The target was phosphopantetheine adenylyltransferase from Psychromonas ingrahamii.

Target sequence: MKTVVFPGSFDPVTLGHIDLITRASKLAERVVIAVAVNTSKRTLFNLNERCDLLSEATAHLSGIEVIPFSGLLADFAKEHNAQALIRGIRGTTDADYELQLAQVNKALNSELETILLPANAATGFISSTVVKEVFKHNGDIDPFAPPCVKQALLIKHSENS

Starting minibinder: GEAEVERILQRFFARLGGDSERARLMRRFFSRAAFDLYRNGGADDVQRAIERFQESLPLTAEEEEALAESLAEIEALHAQ

All structures and outcomes here came from computation, and no affinity was measured.

## Variant 1: E51Q

We began with E51Q, in the binder's third helix, which scored level with the starting design. The glutamate had only grazed target K41, and the glutamine only grazed target S9. With so little contact, the charge probably mattered little. The starting design remained our reference, the best so far and the basis for the next variant.

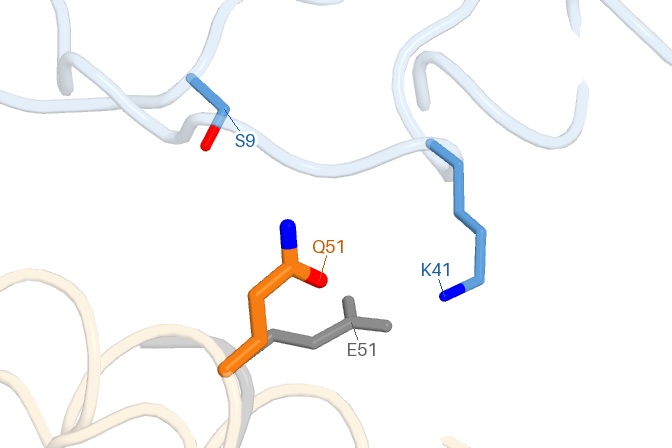
E51Q beside target S9 and K41, with the old side chain in gray, the new one in orange and target residues in blue. Throughout, dashed lines are the polar contacts of just the one model drawn; the text counts only contacts that most of the models share.

## Variant 2: F29Y+E55R

F29Y+E55R scored below the reference. In binder helix 2, F29 had rested against target Y97 and L101, while E55 in helix 3 had touched target G8 and formed a salt bridge with R87. The variant could not be placed reliably, so its contacts were unknown. An arginine facing R87 might have been repelled, but we could not separate that from the tyrosine's effect. Neither mutation was kept.

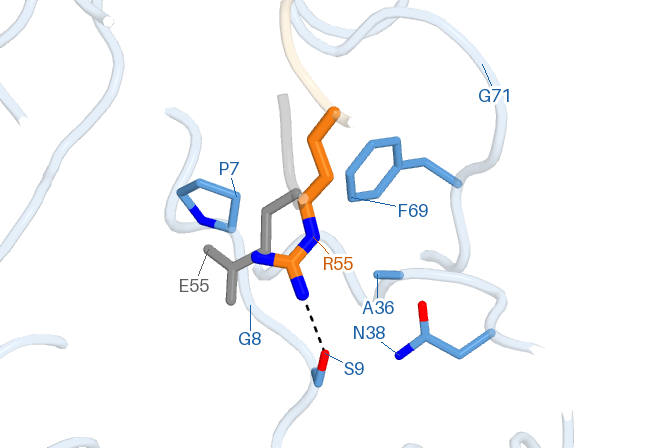
E55R with nearby target residues, including G8, S9 and N38.

## Variant 3: R22K+L57W

The pair R22K+L57W was expected to enhance affinity. Position 22, in binder helix 2, made no stable contact as either residue. In the loop after helix 3, L57 had lain against target L72 and V104, and tryptophan kept both while also reaching L108. A broader ring covering more hydrophobic surface was a plausible explanation, although the mutations were not tested separately. Both entered the reference.

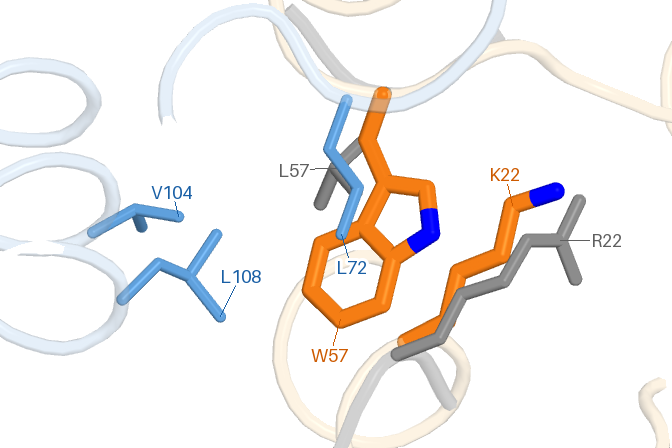
R22K+L57W with target L72, V104 and L108.

## Variant 4: P58S

P58S, in the same binder loop, scored above the reference and was carried forward. Proline had touched only target G71. Serine nestled against A36, F69 and S70, hydrogen-bonded to the backbones of V37 and F69, and made a backbone-to-backbone hydrogen bond with G71. Unlike proline, serine has both a backbone NH and a hydroxyl to donate, which probably suited this exposed target backbone.

The binder also shifted. Its K22 gained a salt bridge with target D75 and its M26 reached L101 and V104, while its R32 stopped packing against D96.

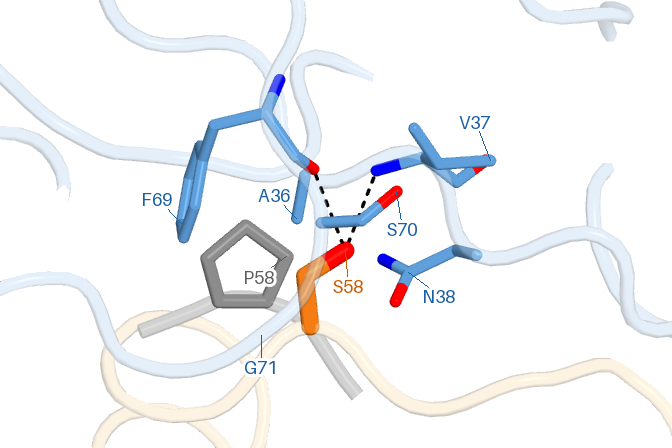
P58S with target A36, V37, F69, S70 and G71, the old binder laid onto the new pose.

## Variant 5: A33V+S56D

With A33V+S56D, predicted affinity was essentially unchanged. Position 33, in binder helix 2, touched target Y97 as either residue. At the end of helix 3, aspartate kept serine's backbone hydrogen bond with target L73 and replaced its hydrogen bond to R87 with a salt bridge. It also touched L73 and L101 and hydrogen-bonded to N105, while binder D44 lost its salt bridge with R90. The cost of stripping water from a carboxylate may have offset the gains. The reference stood.

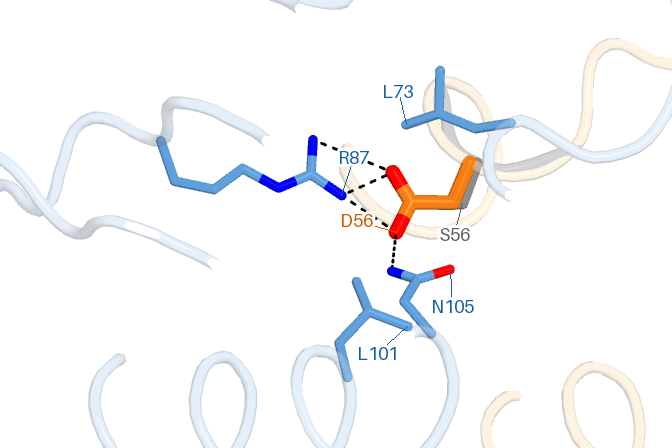
S56D with target L73, R87, L101 and N105.

## Variant 6: K22R+A33V

K22R+A33V, both in binder helix 2, was expected to enhance affinity and became the reference. Lysine had paired with target D75 and touched L72 and L108. The restored arginine gave up L72 but kept the others, adding a hydrogen bond to the L108 backbone. Valine again sat against target Y97, and binder M26 lost touch with L108. Arginine's branched tip can serve several acceptors at once, which may have helped in this pose, but valine could also have contributed.

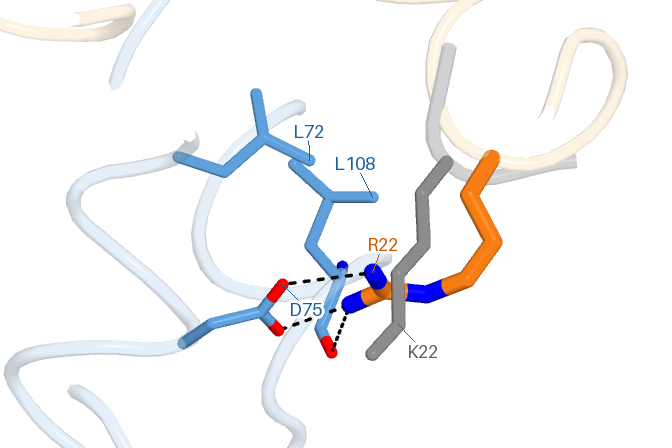
K22R with target L72, D75 and L108.

## Variant 7: Q54I+L59A

Next came Q54I+L59A, which scored far below the reference and was discarded. Position 54, in binder helix 3, only brushed the target around A36 and N38 before and after. In the loop, L59 had made a backbone hydrogen bond with target N38, whereas alanine held no lasting contact. Binder E65 and A68, in helix 4, also let go of target R42. Leucine may have supported the loop and the following helix, though either mutation could have been responsible.

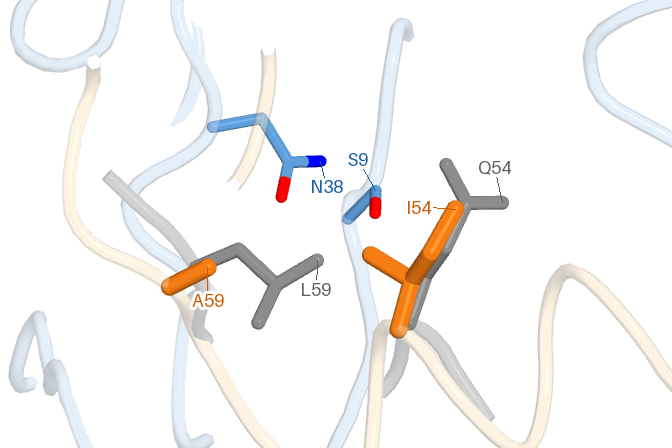
Q54I+L59A with target S9 and N38.

## Variant 8: F29M

On its own, F29M in binder helix 2 was expected to reduce affinity sharply, and we kept phenylalanine. Methionine touched the same target residues, Y97, Q100 and L101. Elsewhere, binder D44 lost its bridge with R90, and binder R52 traded packing on R87 and L101 for polar bonds with G88 and D94. The contacts did not readily explain so large a drop. Perhaps a flat, rigid ring fitted this helical surface better than a flexible chain.

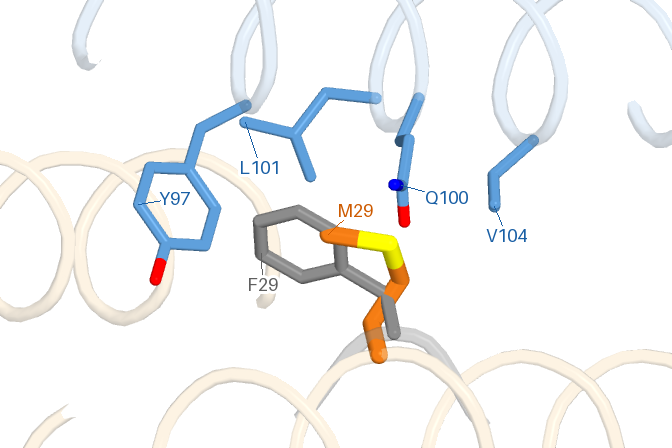
F29M with target Y97, Q100, L101 and V104.

## Variant 9: S58Y

S58Y fell far below the reference. Serine's loop hydrogen bonds with target V37, F69 and G71 disappeared, and tyrosine merely skimmed L72. The binder moved, gaining some contacts through R32 and R52 but losing R22's hold on target D75 and L108. The ring was probably too bulky for the serine's niche, and it was not retained.

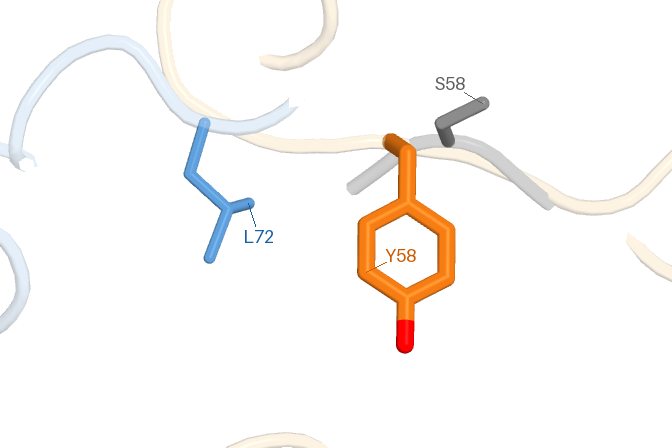
S58Y with target L72, the old binder laid onto the new pose.

## Variant 10: R48Y+S58P

A large reduction in affinity was expected for R48Y+S58P, so the reference stayed. In binder helix 3, tyrosine preserved packing against target R90 and D94, removing both a possible repulsion from R90 and the salt bridge with D94. In the loop, proline again touched only G71. The pose shifted, and binder R22 came away from D75 and L108. This largely reversed the changes seen with P58S, making proline a likely contributor and leaving the tyrosine's role unresolved.

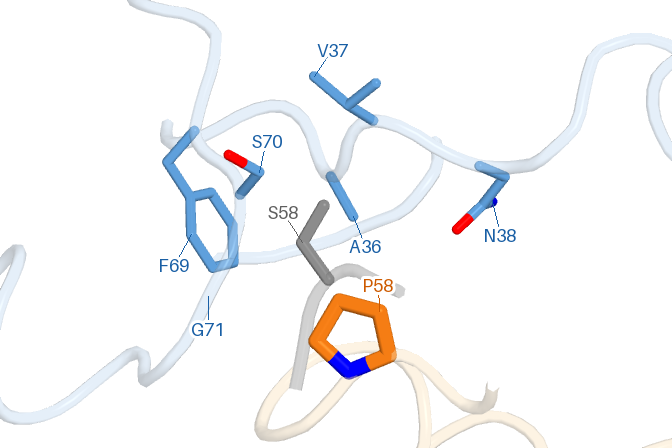
S58P with target A36, V37, F69, S70 and G71.

## Variant 11: Q54I+S58Y

Q54I+S58Y scored well below the reference and was set aside. The helix 3 isoleucine now lay against target T39 and S40, and the loop tyrosine against N38, S70 and G71. However, serine's hydrogen bonds were gone, as were those from binder S56 to L73 and binder R22 to L108. The new packing apparently could not replace them, consistent with S58Y alone.

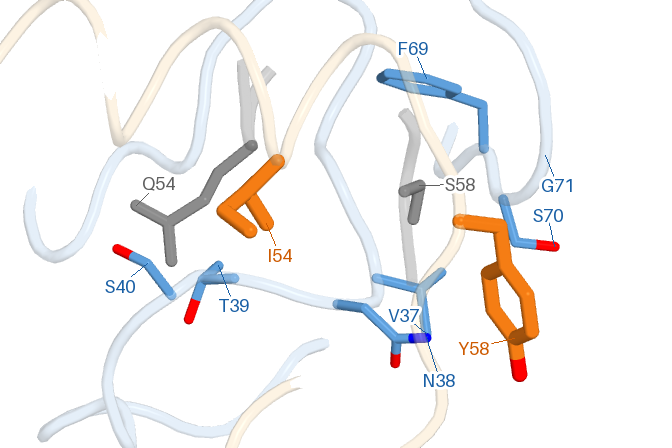
Q54I+S58Y with target N38, T39, S40, S70 and G71.

## Variant 12: F29H+S58L

For F29H+S58L, the expectation was a steep reduction in affinity. In binder helix 2, histidine kept target Y97 but lost Q100 and L101. The loop leucine made none of serine's hydrogen bonds and only brushed the target's hydrophobic patch around L72. The binder shifted, and its R22 lost D75 and L108. Both positions had been sensitive to single mutations, so both may have contributed. Neither change was kept.

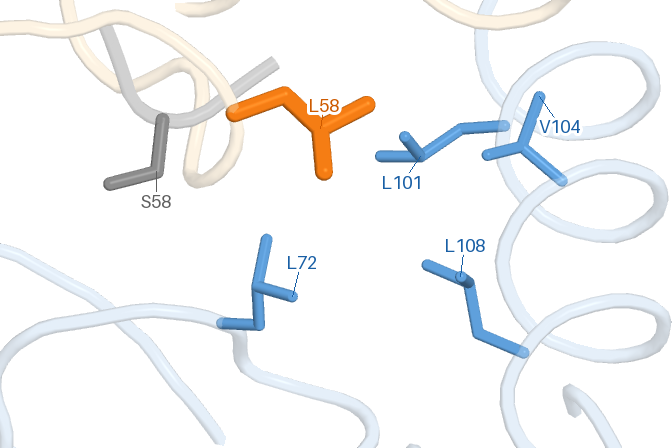
S58L with target L72, L101, V104 and L108, the old binder laid onto the new pose.

## Variant 13: R22N+F29Y

R22N+F29Y, both in binder helix 2, scored below the reference, which we retained. Asparagine still touched target L108 but, being short and neutral, made neither the D75 salt bridge nor the backbone hydrogen bond. Tyrosine kept phenylalanine's partners, while binder E65 and A68 lost target R42. The missing bonds offered one explanation, but a cost from the added hydroxyl remained possible.

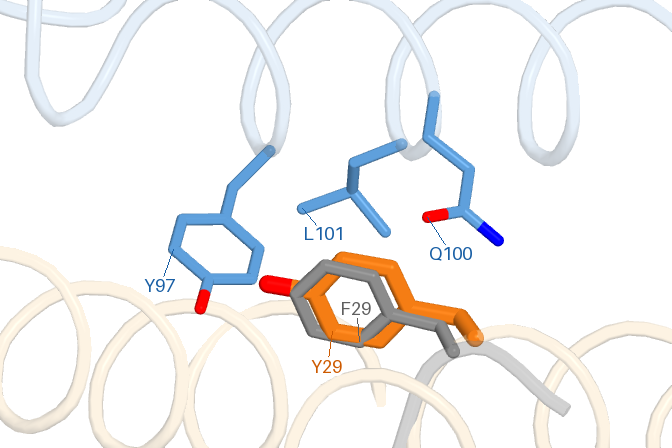
F29Y with target Y97, Q100 and L101.

## Variant 14: F29T+R32F

Another helix 2 pair, F29T+R32F, was expected to reduce affinity greatly and was dropped. The small threonine reached only target L101. Phenylalanine at 32 lay against target D96 and Q100, where arginine had made a salt bridge and a hydrogen bond, and it missed Y97. Binder R22 also lost D75 and L108. The pair seemed to leave a hydrophobic site underfilled and two polar groups unpartnered.

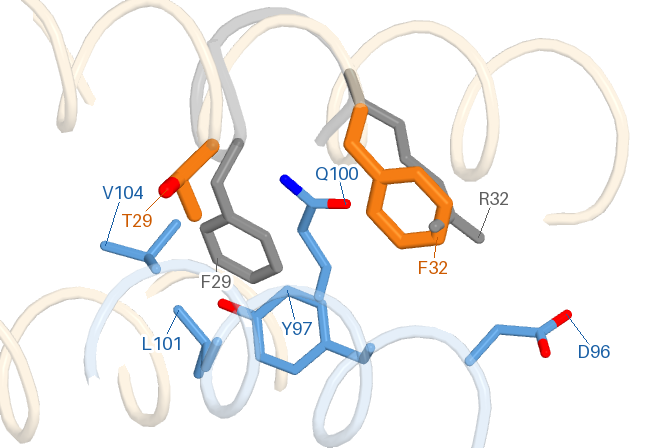
F29T+R32F with target D96, Y97, Q100, L101 and V104.

## Variant 15: S56Q

S56Q, at the end of binder helix 3, scored below the reference, so serine stayed. Glutamine preserved the backbone hydrogen bond with target L73, touched L101 and hydrogen-bonded to N105, and binder A61 reached T39. These added contacts did not explain the decline. Space may have been limited, since the shorter aspartate had been tolerated alongside A33V.

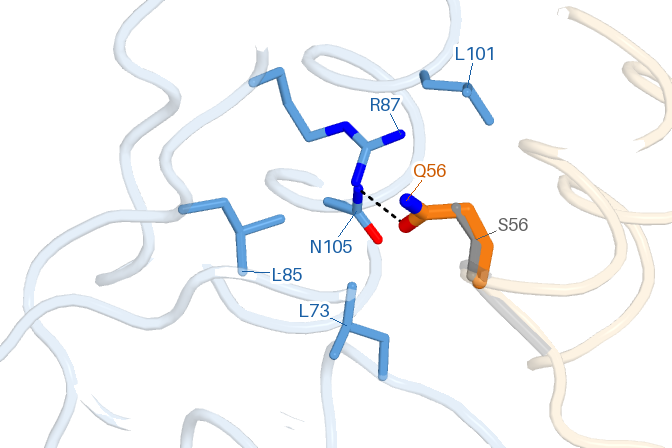
S56Q with target L73, R87, L101 and N105.

## Variant 16: D44N

D44N, early in binder helix 3, scored about even with the reference. Aspartate had formed a salt bridge with target R90, while asparagine found no consistent partner. The bridge therefore seemed dispensable, perhaps because water competed for both charges. The reference kept D44.

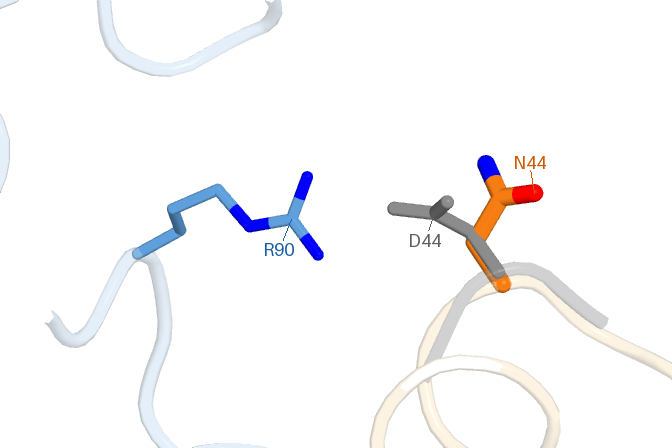
D44N with target R90.

## Variant 17: R52K+S56F

R52K+S56F, both in binder helix 3, landed far below the reference and was not adopted. Lysine kept arginine's salt bridge with target E98 and added one with D94, but no longer packed against R87. Phenylalanine pressed against target L73, L101 and N105, and its backbone lost the hydrogen bond with L73. Binder W57 also lost G71. The ring may have crowded the loop out of position, though the lysine's share was unknown.

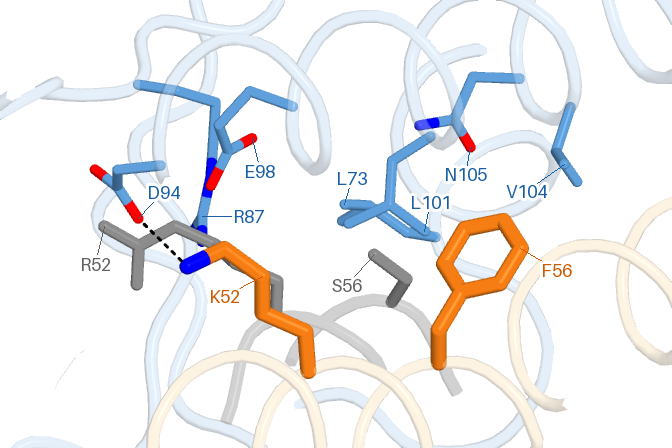
R52K+S56F with target L73, R87, D94, E98, L101 and N105.

## Variant 18: W57H

W57H, in the binder loop, was expected to reduce affinity substantially. In this pose tryptophan had covered target G71 and L72, whereas histidine touched L72 and V104. Binder R22 stopped packing against L108, and binder E65 and A68 lost R42. The smaller, more polar ring probably seated the loop less firmly, so tryptophan stayed.

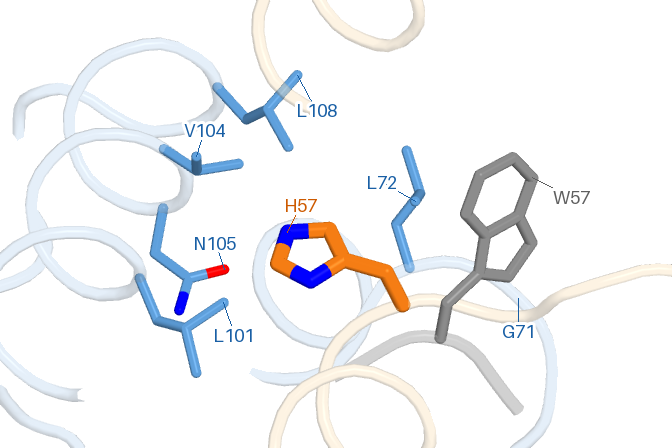
W57H with target G71, L72 and V104.

## The resulting design

The best design was variant 6, which differed from the start by A33V+L57W+P58S. It scored far above the starting design, and its interface was predicted with confidence.

Its sequence: GEAEVERILQRFFARLGGDSERARLMRRFFSRVAFDLYRNGGADDVQRAIERFQESWSLTAEEEEALAESLAEIEALHAQ

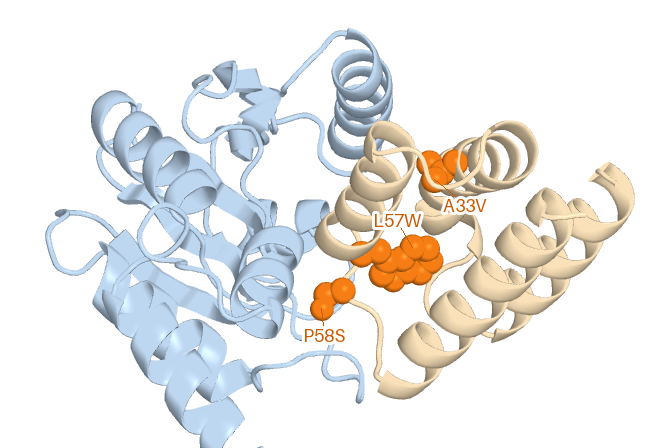
The whole final complex, with the target in pale blue, the binder in pale orange and side chains that differ from the start as orange spheres.

## What the target wanted

The predictions favored a binder loop fitted closely to the target's backbone. That meant a small hydrogen-bonding serine at 58, facing target V37, F69 and G71, and a large aromatic tryptophan at 57, over G71 and L72. On either side, they favored a compact residue at 56 and keeping L59, whose backbone bonded to target N38, although L59 was only changed within a pair.

Along binder helix 2, they favored phenylalanine at 29 against target Y97, Q100 and L101, with L25, M26 and V33 extending the hydrophobic face. Charged binder residues bordered this packing: R22 paired with target D75, R32 with D96, R48 with D94, R52 with E98 and E55 with R87. Support for these came only from paired mutations, while the charges at binder positions 44 and 51 appeared optional.

The predictions argued against proline or bulk at 58, histidine at 57, longer side chains such as glutamine at 56, and every replacement tried for F29. Extra contacts alone did not ensure a higher expected affinity, and the favored designs were those that kept both the loop's backbone hydrogen bonds and the aromatic packing intact.